# Shaping a minibinder against a prophage protein

A protein surface that mixes an exposed strand edge with hydrophobic and charged side chains poses several chemical problems at once. A binder has to satisfy backbone hydrogen bonds, cover nonpolar groups without crowding them, and avoid burying charges that have no partner. The target here, a prophage protein, presents such a surface to an 88-residue minibinder.

Target sequence: MKDLTLKFHDKLQFKAFLSSLGWAEDEDLQNKLLVDEIGFTYTETGVTEEGEPVCIRNDGYFVNIRILDDLFDVSVFSDYVVELETPLREWS

Starting binder: MEYLSEKEIEELIKKNKGKSFKPSESFTLKAEASEDMREKVREYFKGIHYTTYVKNGILYIIIIQNPGVTQEKALEIALKHGLPLIKQ

Folding the sequences together gives this model.
Amino acid sequence: MKDLTLKFHDKLQFKAFLSSLGWAEDEDLQNKLLVDEIGFTYTETGVTEEGEPVCIRNDGYFVNIRILDDLFDVSVFSDYVVELETPLREWS
Amino acid sequence: MEYLSEKEIEELIKKNKGKSFKPSESFTLKAEASEDMREKVREYFKGIHYTTYVKNGILYIIIIQNPGVTQEKALEIALKHGLPLIKQ
């Protein structure tokens, strides 16, 4: 079992990648690759006078992958794999 | 902090009965963030794949599409063990 963090430019790039694997049409692949789609993250930079948060969007569209099949070729993810100093989410 | 009652959890179970996850669908539960709560969640949801993060004192438990796991089952586990869940 292997857990990966992937970073894409946006949702479109992620969906194109997932489509290239045929994931949505392959139930066996869906059972082997668990997809936690995080998306963009935001940093709060201030508050308006009305109390509304003011945010900027951080770089990167993040996706966590859990691979349940030890024989799965993980090199297909290599262009997108990142190592975060602080994980955005933790698998259990 | 406003918690779901046992009756509210039972109603959510009824509303989700017979529903299956779509691919990439997730289900989020909220609990008070503590080391004790993390250990309880790990024990109670053993065998279920999920991700977590903490924000503003809240532990977010994100149960993704898993083989053989439903929203109903996750809620039943929480009810069975009396896991205090925060209202949405």
């Amino acid at each position: 079992m292997k857990d990966l963090t992937l970073k894409f430019h946006d949702k479109l790039q992620f969906k194109a990648f997932l489509s290239s694997l045929g994931w949505a049409e392959d139930e066996d692949l869906q059972n082997k690759l668990l997809v936690d789609e995080i998306g963009f993250t935001y940093t709060e930079t201030g508050v308006t006078e009305e109390g509304e948060p003011v945010c900027i969007r951080n770089d990167g569209y993040f996706v966590n992958i859990r691979i349940l099949d030890d024989l799965f070729d993980v090199s297909v993810f290599s262009d997108y794999v990142v190592e975060l100093e602080t994980p955005l989410r933790e698998w259990s | 902090m406003e918690y779901l009652s046992e009756k509210e959890i039972e109603e959510l179970i009824k509303k989700n009965k017979g529903k299956s996850f779509k691919p990439s669908e997730s289900f989020t539960l909220k609990a008070e963030a503590s080391e004790d709560m993390r250990e309880k969640v790990r024990e109670y949801f053993k065998g279920i794949h999920y991700t977590t993060y903490v924000k503003n004192g809240i532990l977010y438990i994100i149960i993704i599409q898993n083989p053989g796991v439903t929203q109903e089952k996750a809620l039943e586990i929480a009810l069975k063990h009396g896991l205090p869940l925060i209202k949405q």

All structures and outcomes below are computed predictions, and none has been confirmed by experiment.

In the starting model, the binder's second strand pairs with target E90 and S92, its third strand lies against target L34, D36, R89 and W91, and its loops reach helical target residues W23, Q30 and N31. Each step makes one or more substitutions in the incumbent, the best design so far, and is judged against it.

## The third strand and the loop near target W23

The first step, I64V in the binder's third strand, gives a large predicted gain. Isoleucine touches target L34, D36 and W91; valine, a carbon smaller, keeps D36 and W91 and trades L34 for V35. Elsewhere, binder Q65 gains a hydrogen bond to target Q30, binder P23 shifts from target Q30 to A24, and binder S24 leaves target W23. The smaller side chain may let the surfaces settle differently. V64 is carried forward.

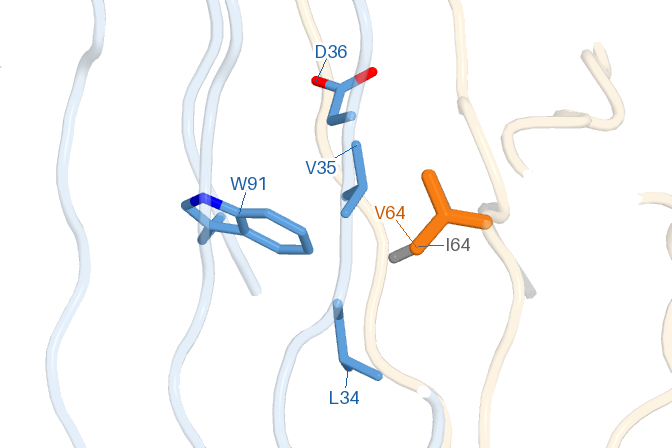
I64V beside target L34, V35, D36 and W91, with the old side chain gray, the new one orange and target residues blue. Only one of the repeated predictions is pictured each time, with dashes for its possible hydrogen bonds; a bond that most other predictions lack is treated as absent in the text.

With S24G, in a binder loop, the design comes out ahead in the prediction. The incumbent's serine hydrogen-bonds to target E37, whereas glycine only grazes target W23, and binder P23 regains target Q30. Extra room or backbone freedom may be worth more here than the hydrogen bond. G24 is kept.

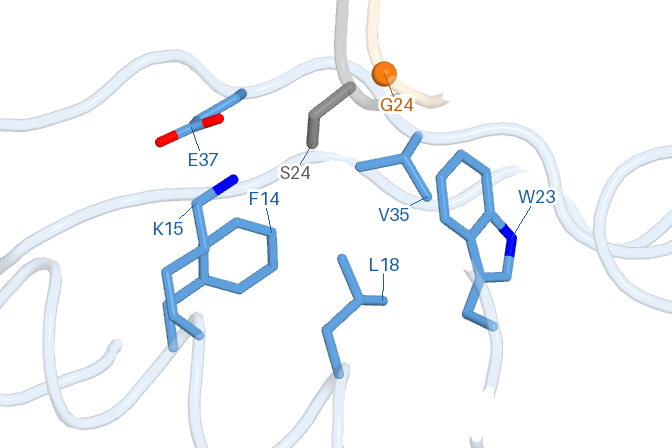
S24G among target L18, W23, V35 and E37.

## The strand edge and the loop near target Q30

Y50R, in the binder's second strand, brings a predicted loss. Both residues lie against target S92 and share a backbone hydrogen bond with it, so the contacts do not explain the difference. Tyrosine stays.

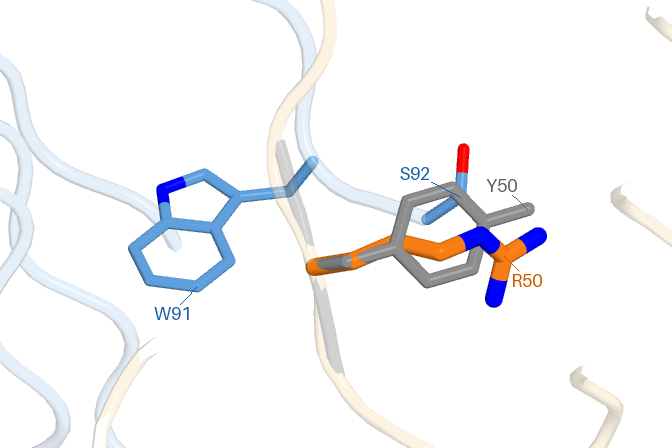
Y50R next to target W91 and S92.

The loop substitution Q65E comes out far behind in the prediction and is dropped. Glutamine hydrogen-bonds to target Q30, while glutamate hardly reaches target W23, Q30 or L34. The two are similar in shape, but a carboxylate cannot donate a hydrogen bond and is costly to remove from water, which plausibly accounts for the loss.

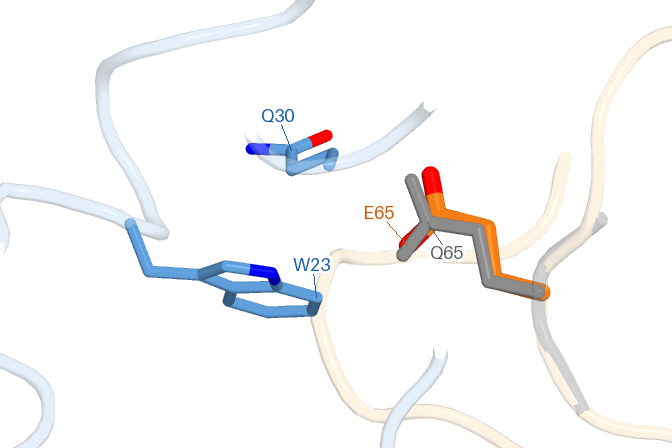
Q65E with target W23 and Q30.

In the same binder loop, P67V produces a large predicted loss. Proline touches target N31 and L68, and valine retains only N31. Binder N66 gains contact with target L34 as binder V64 loses target V35, suggesting a small shift of the loop. The incumbent stands.

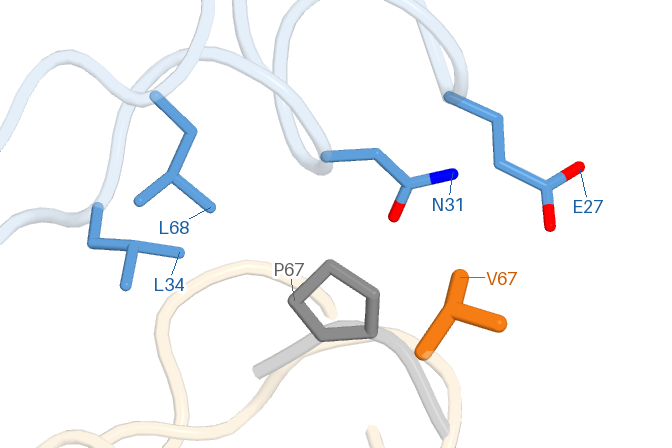
P67V near target E27, N31, L34 and L68.

The next step combines Y50F with N66Q and yields a predicted gain. Binder F50 preserves tyrosine's contacts with target S92. The longer Q66 rests against target L34, which asparagine scarcely reaches, while binder P67 loses target L68. Better cover of L34 is a plausible cause, but neither substitution is isolated. Both enter the incumbent.

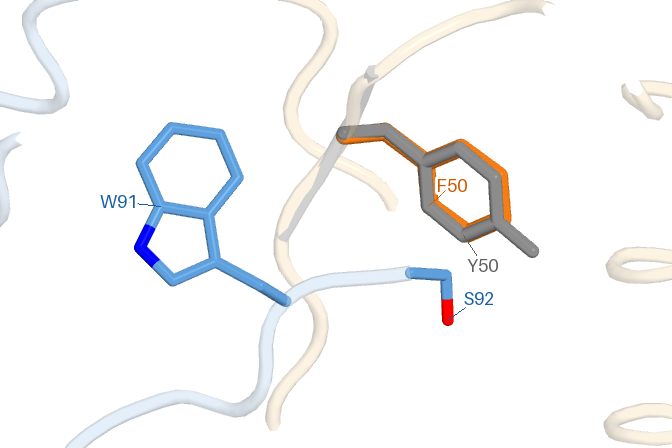
Y50F alongside target W91 and S92.

P67R leaves the prediction about level. Arginine meets target N31 as proline does, so the proline ring appears dispensable in this incumbent. With no advantage to the change, binder P67 remains.

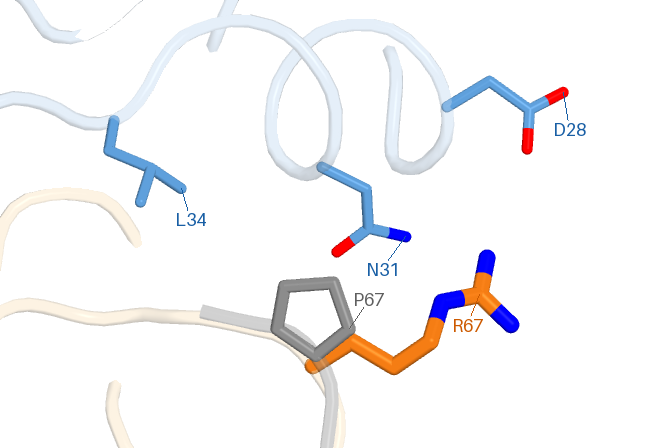
P67R near target D28, N31 and L34.

## The central strand and its flanks

Together, H49G and T51V cause a large predicted loss and are discarded. Binder H49 lies against target L34, R66 and L68 and hydrogen-bonds to R66; glycine leaves only glancing contacts. Binder V51 keeps threonine's neighbors, target D36, R89, E90 and W91, but has no hydroxyl to bond with D36. Binder P23 gains target W23. This step alone cannot apportion the loss.

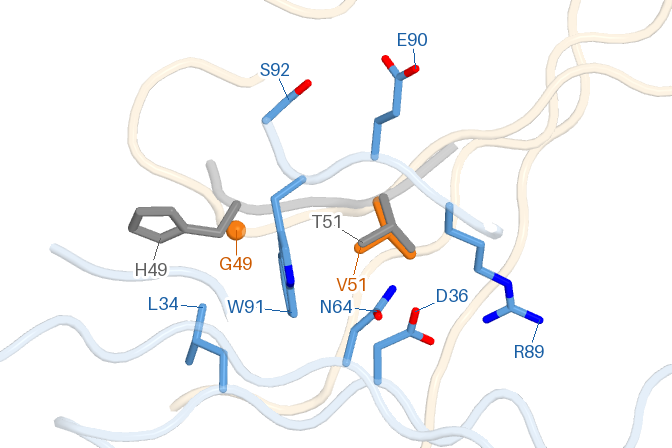
H49G and T51V facing target L34, D36, R89, E90 and W91.

Pairing P23W with Y53E puts the design behind in the prediction. The binder's new tryptophan contacts target L18, W23 and A24, where proline contacts A24 and Q30. Binder E53 stays against target R89 and adds a salt bridge to it. These apparently useful contacts do not explain the loss, and neither substitution is kept.

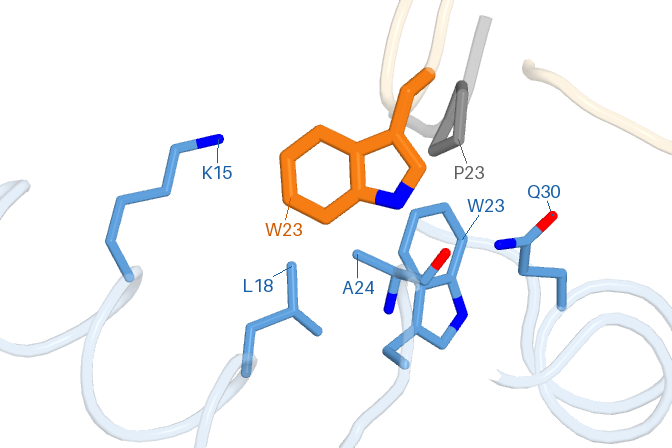
Binder substitution P23W among target L18, W23, A24 and Q30.

T51L makes no appreciable difference to the prediction. Leucine gives up the hydrogen bond to target D36, keeps threonine's neighbors and also reaches target N64, while binder V64 loses target V35. The hydrogen bond thus seems replaceable, perhaps by added packing. This points toward H49G in the earlier paired loss, without proving it responsible. Threonine is retained.

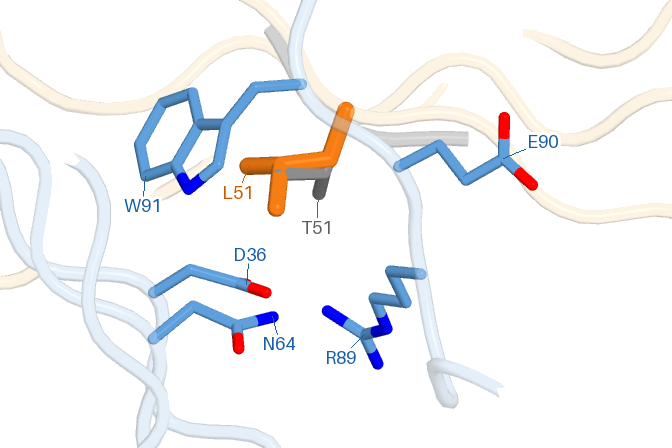
T51L with target D36, N64, R89, E90 and W91.

A predicted loss follows from Q66M. Both side chains contact target L34, so the contacts offer no clear cause. Glutamine's amide may suit this partly polar surface better than methionine's thioether, and glutamine stays.

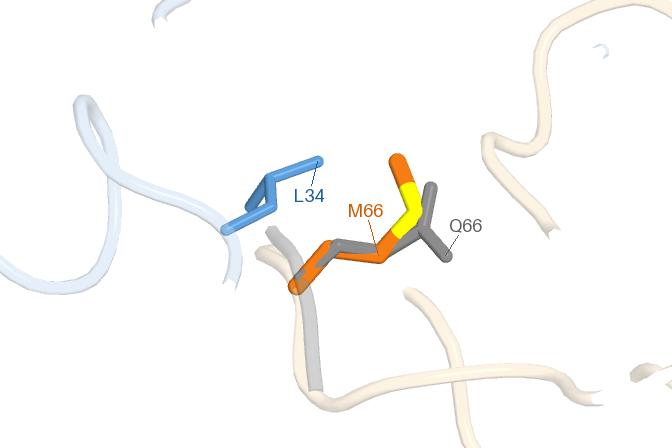
Q66M beside target L34.

E39D and T52I together come out about even with the incumbent. Binder position 39, in the second helix, has no lasting target contact with either residue. Position 52 bonds to target E90 through its backbone, which isoleucine does too. Binder R42 gains a salt bridge to target E90 and a hydrogen bond and packing with target S92, yet no net benefit appears. Neither change is adopted.

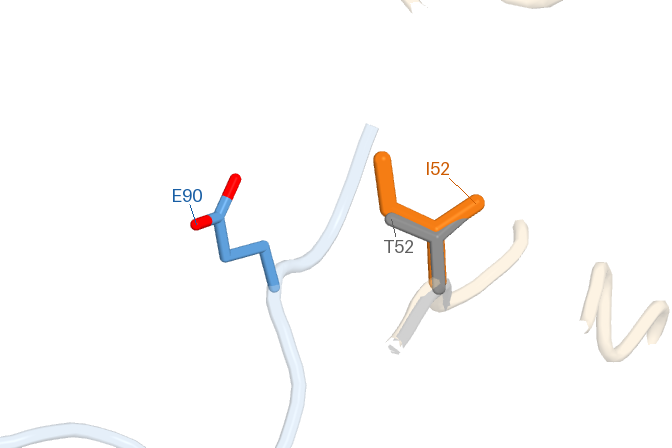
T52I opposite target E90.

## The loops and strands around the core

The prediction is essentially unchanged by P67T. Threonine hydrogen-bonds to target N31 in place of proline's packing, and binder P23 loses target Q30. Since threonine is branched like valine, branching alone is a poor explanation for the loss with P67V, though that step used an earlier incumbent. Proline stays.

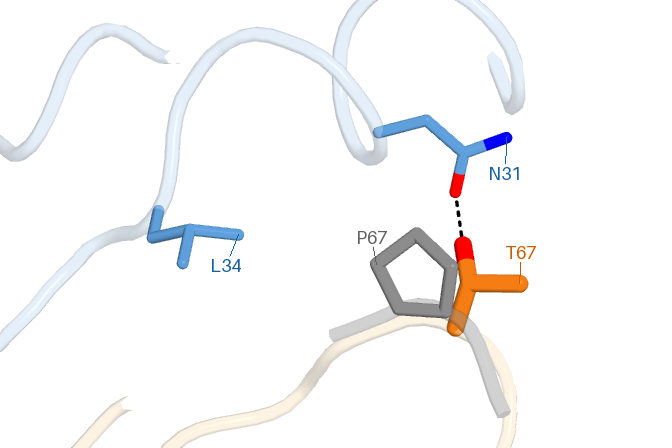
P67T with target N31 and L34.

Combining H49F and F50V leaves the design far behind in the prediction. Binder F49 keeps histidine's neighbors and adds target M1 and W91, but loses the hydrogen bond to target R66. Binder V50 keeps only its backbone bond with target S92. Binder T51 also loses target E90, and binder V64 loses target V35. The missing histidine bond is a reasonable suspect, although F50V may contribute. Both are rejected.

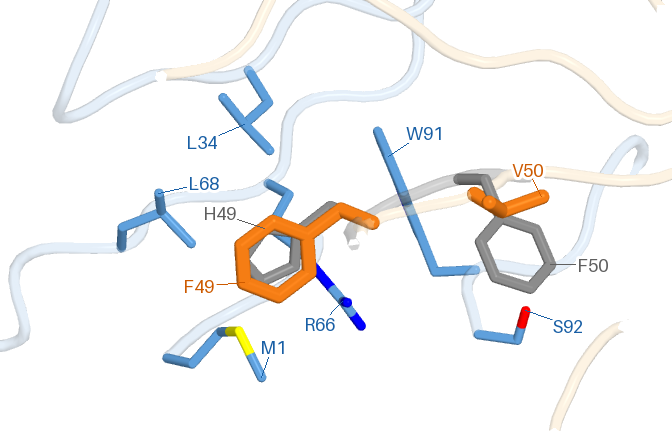
H49F and F50V among target M1, L34, R66, L68, W91 and S92.

G24W results in a predicted loss. Despite its bulk, tryptophan only brushes target W23, as glycine does. Binder P23 gains that target residue, while binder Q65 loses its hydrogen bond to target Q30. With serine also trailing glycine, this loop position seems to fit best without a side chain, and G24 remains.

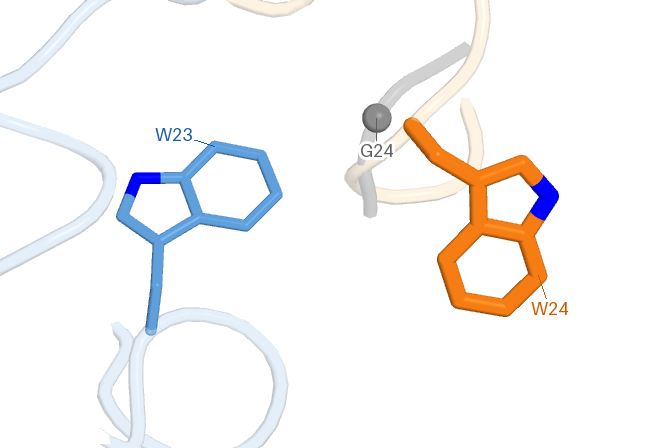
G24W next to target W23.

In the third strand, I62T is roughly neutral in the prediction. Isoleucine lies against target R89, whereas threonine makes only marginal contact with target D36 and R89. That packing apparently contributes little. The incumbent is unchanged.

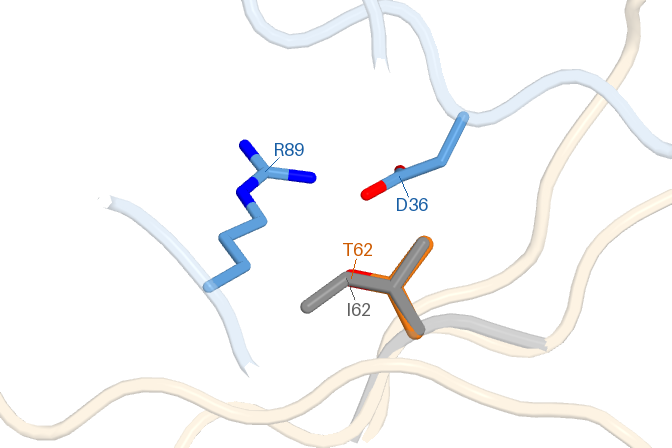
I62T near target D36 and R89.

Q66K carries a large predicted loss and is set aside. Lysine still touches target L34, but binder Q65 loses its hydrogen bond to target Q30, while binder P23 and P67 pick up target W23 and E27, respectively. A charge beside a leucine may be awkward enough to reposition the loop. Both methionine and lysine therefore trail the neutral amide.

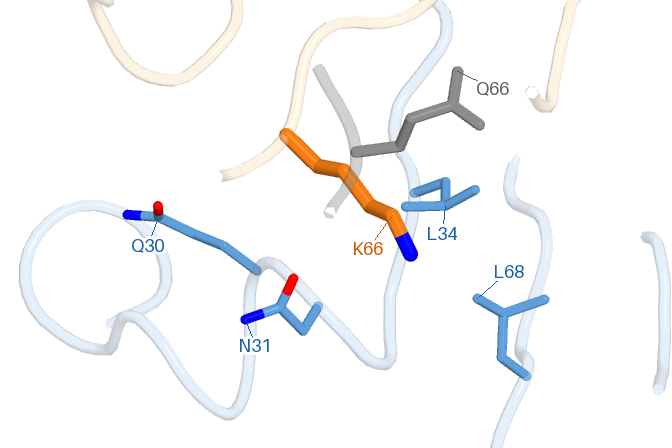
Q66K with target Q30, N31, L34 and L68.

P23A comes out about level in the prediction. Alanine keeps contact with target A24 and loses target Q30, which suggests that proline's contact with Q30 matters little. The substitution is not carried forward.

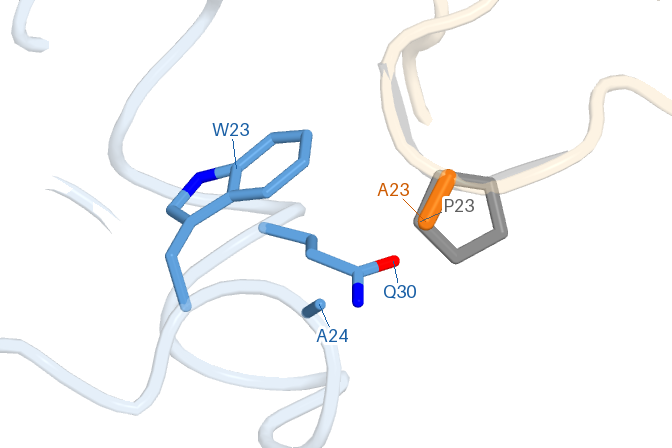
Binder substitution P23A beside target W23, A24 and Q30.

F50R with L79K gives no clear predicted change, and neither is kept. Binder R50 maintains the backbone bond and packing with target S92, while position 79, in the binder's third helix, has no persistent target contact before or after. Y50R on its own is a loss in an earlier incumbent; the different background or L79K could account for the contrast, but the contacts do not resolve it.

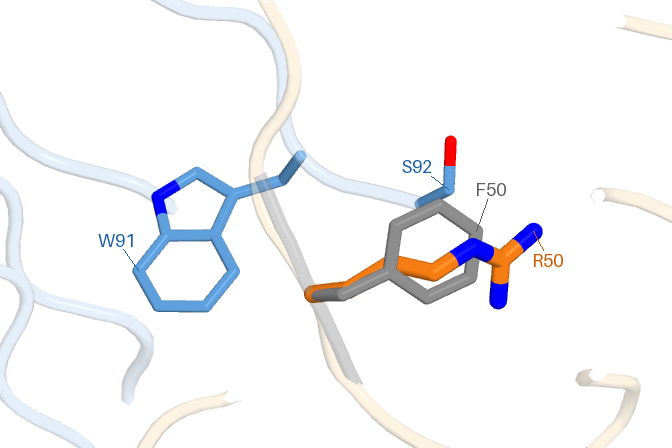
F50R alongside target W91 and S92.

## The interface as a whole

The best design carries S24G, Y50F, I64V and N66Q. It comes out far ahead of the start in the prediction, and its interface is modelled with confidence.

Final binder: MEYLSEKEIEELIKKNKGKSFKPGESFTLKAEASEDMREKVREYFKGIHFTTYVKNGILYIIIVQQPGVTQEKALEIALKHGLPLIKQ

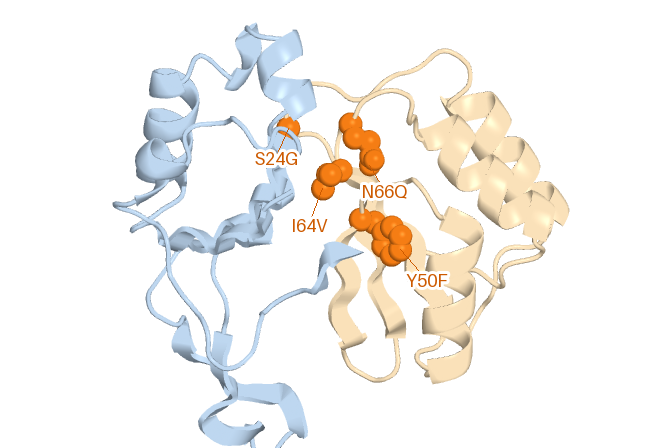
The final complex, with the target pale blue, the binder pale orange and side chains that differ from the start shown as orange spheres.

The predictions favor a binder that pairs its backbone at positions 50 and 52 with target S92 and E90, and places a compact valine at 64 against target L34, V35, D36 and W91. They favor glutamine at binder 65, hydrogen-bonded to target Q30, glutamine at 66 against target L34, and glycine at 24. Histidine at binder 49, bonded to target R66, appears worth preserving, although it is only ever replaced alongside another substitution. An aromatic residue is the safest choice at binder 50, where the evidence on arginine is mixed.

Other binder positions allow more latitude: 51 accepts leucine, 62 threonine, 23 alanine, and 67 arginine or threonine. The final model also has a salt bridge from binder R38 to target E90, which no substitution tests directly.

On the binder, the predictions argue against isoleucine at 64, glutamate at 65, lysine or methionine at 66, valine at 67, and serine or tryptophan at 24. Added contacts are an unreliable guide, since variants with new salt bridges or wider aromatic contact fail to come out ahead. The modelled site favors close fit at its center and neutral polar side chains in the adjoining loops.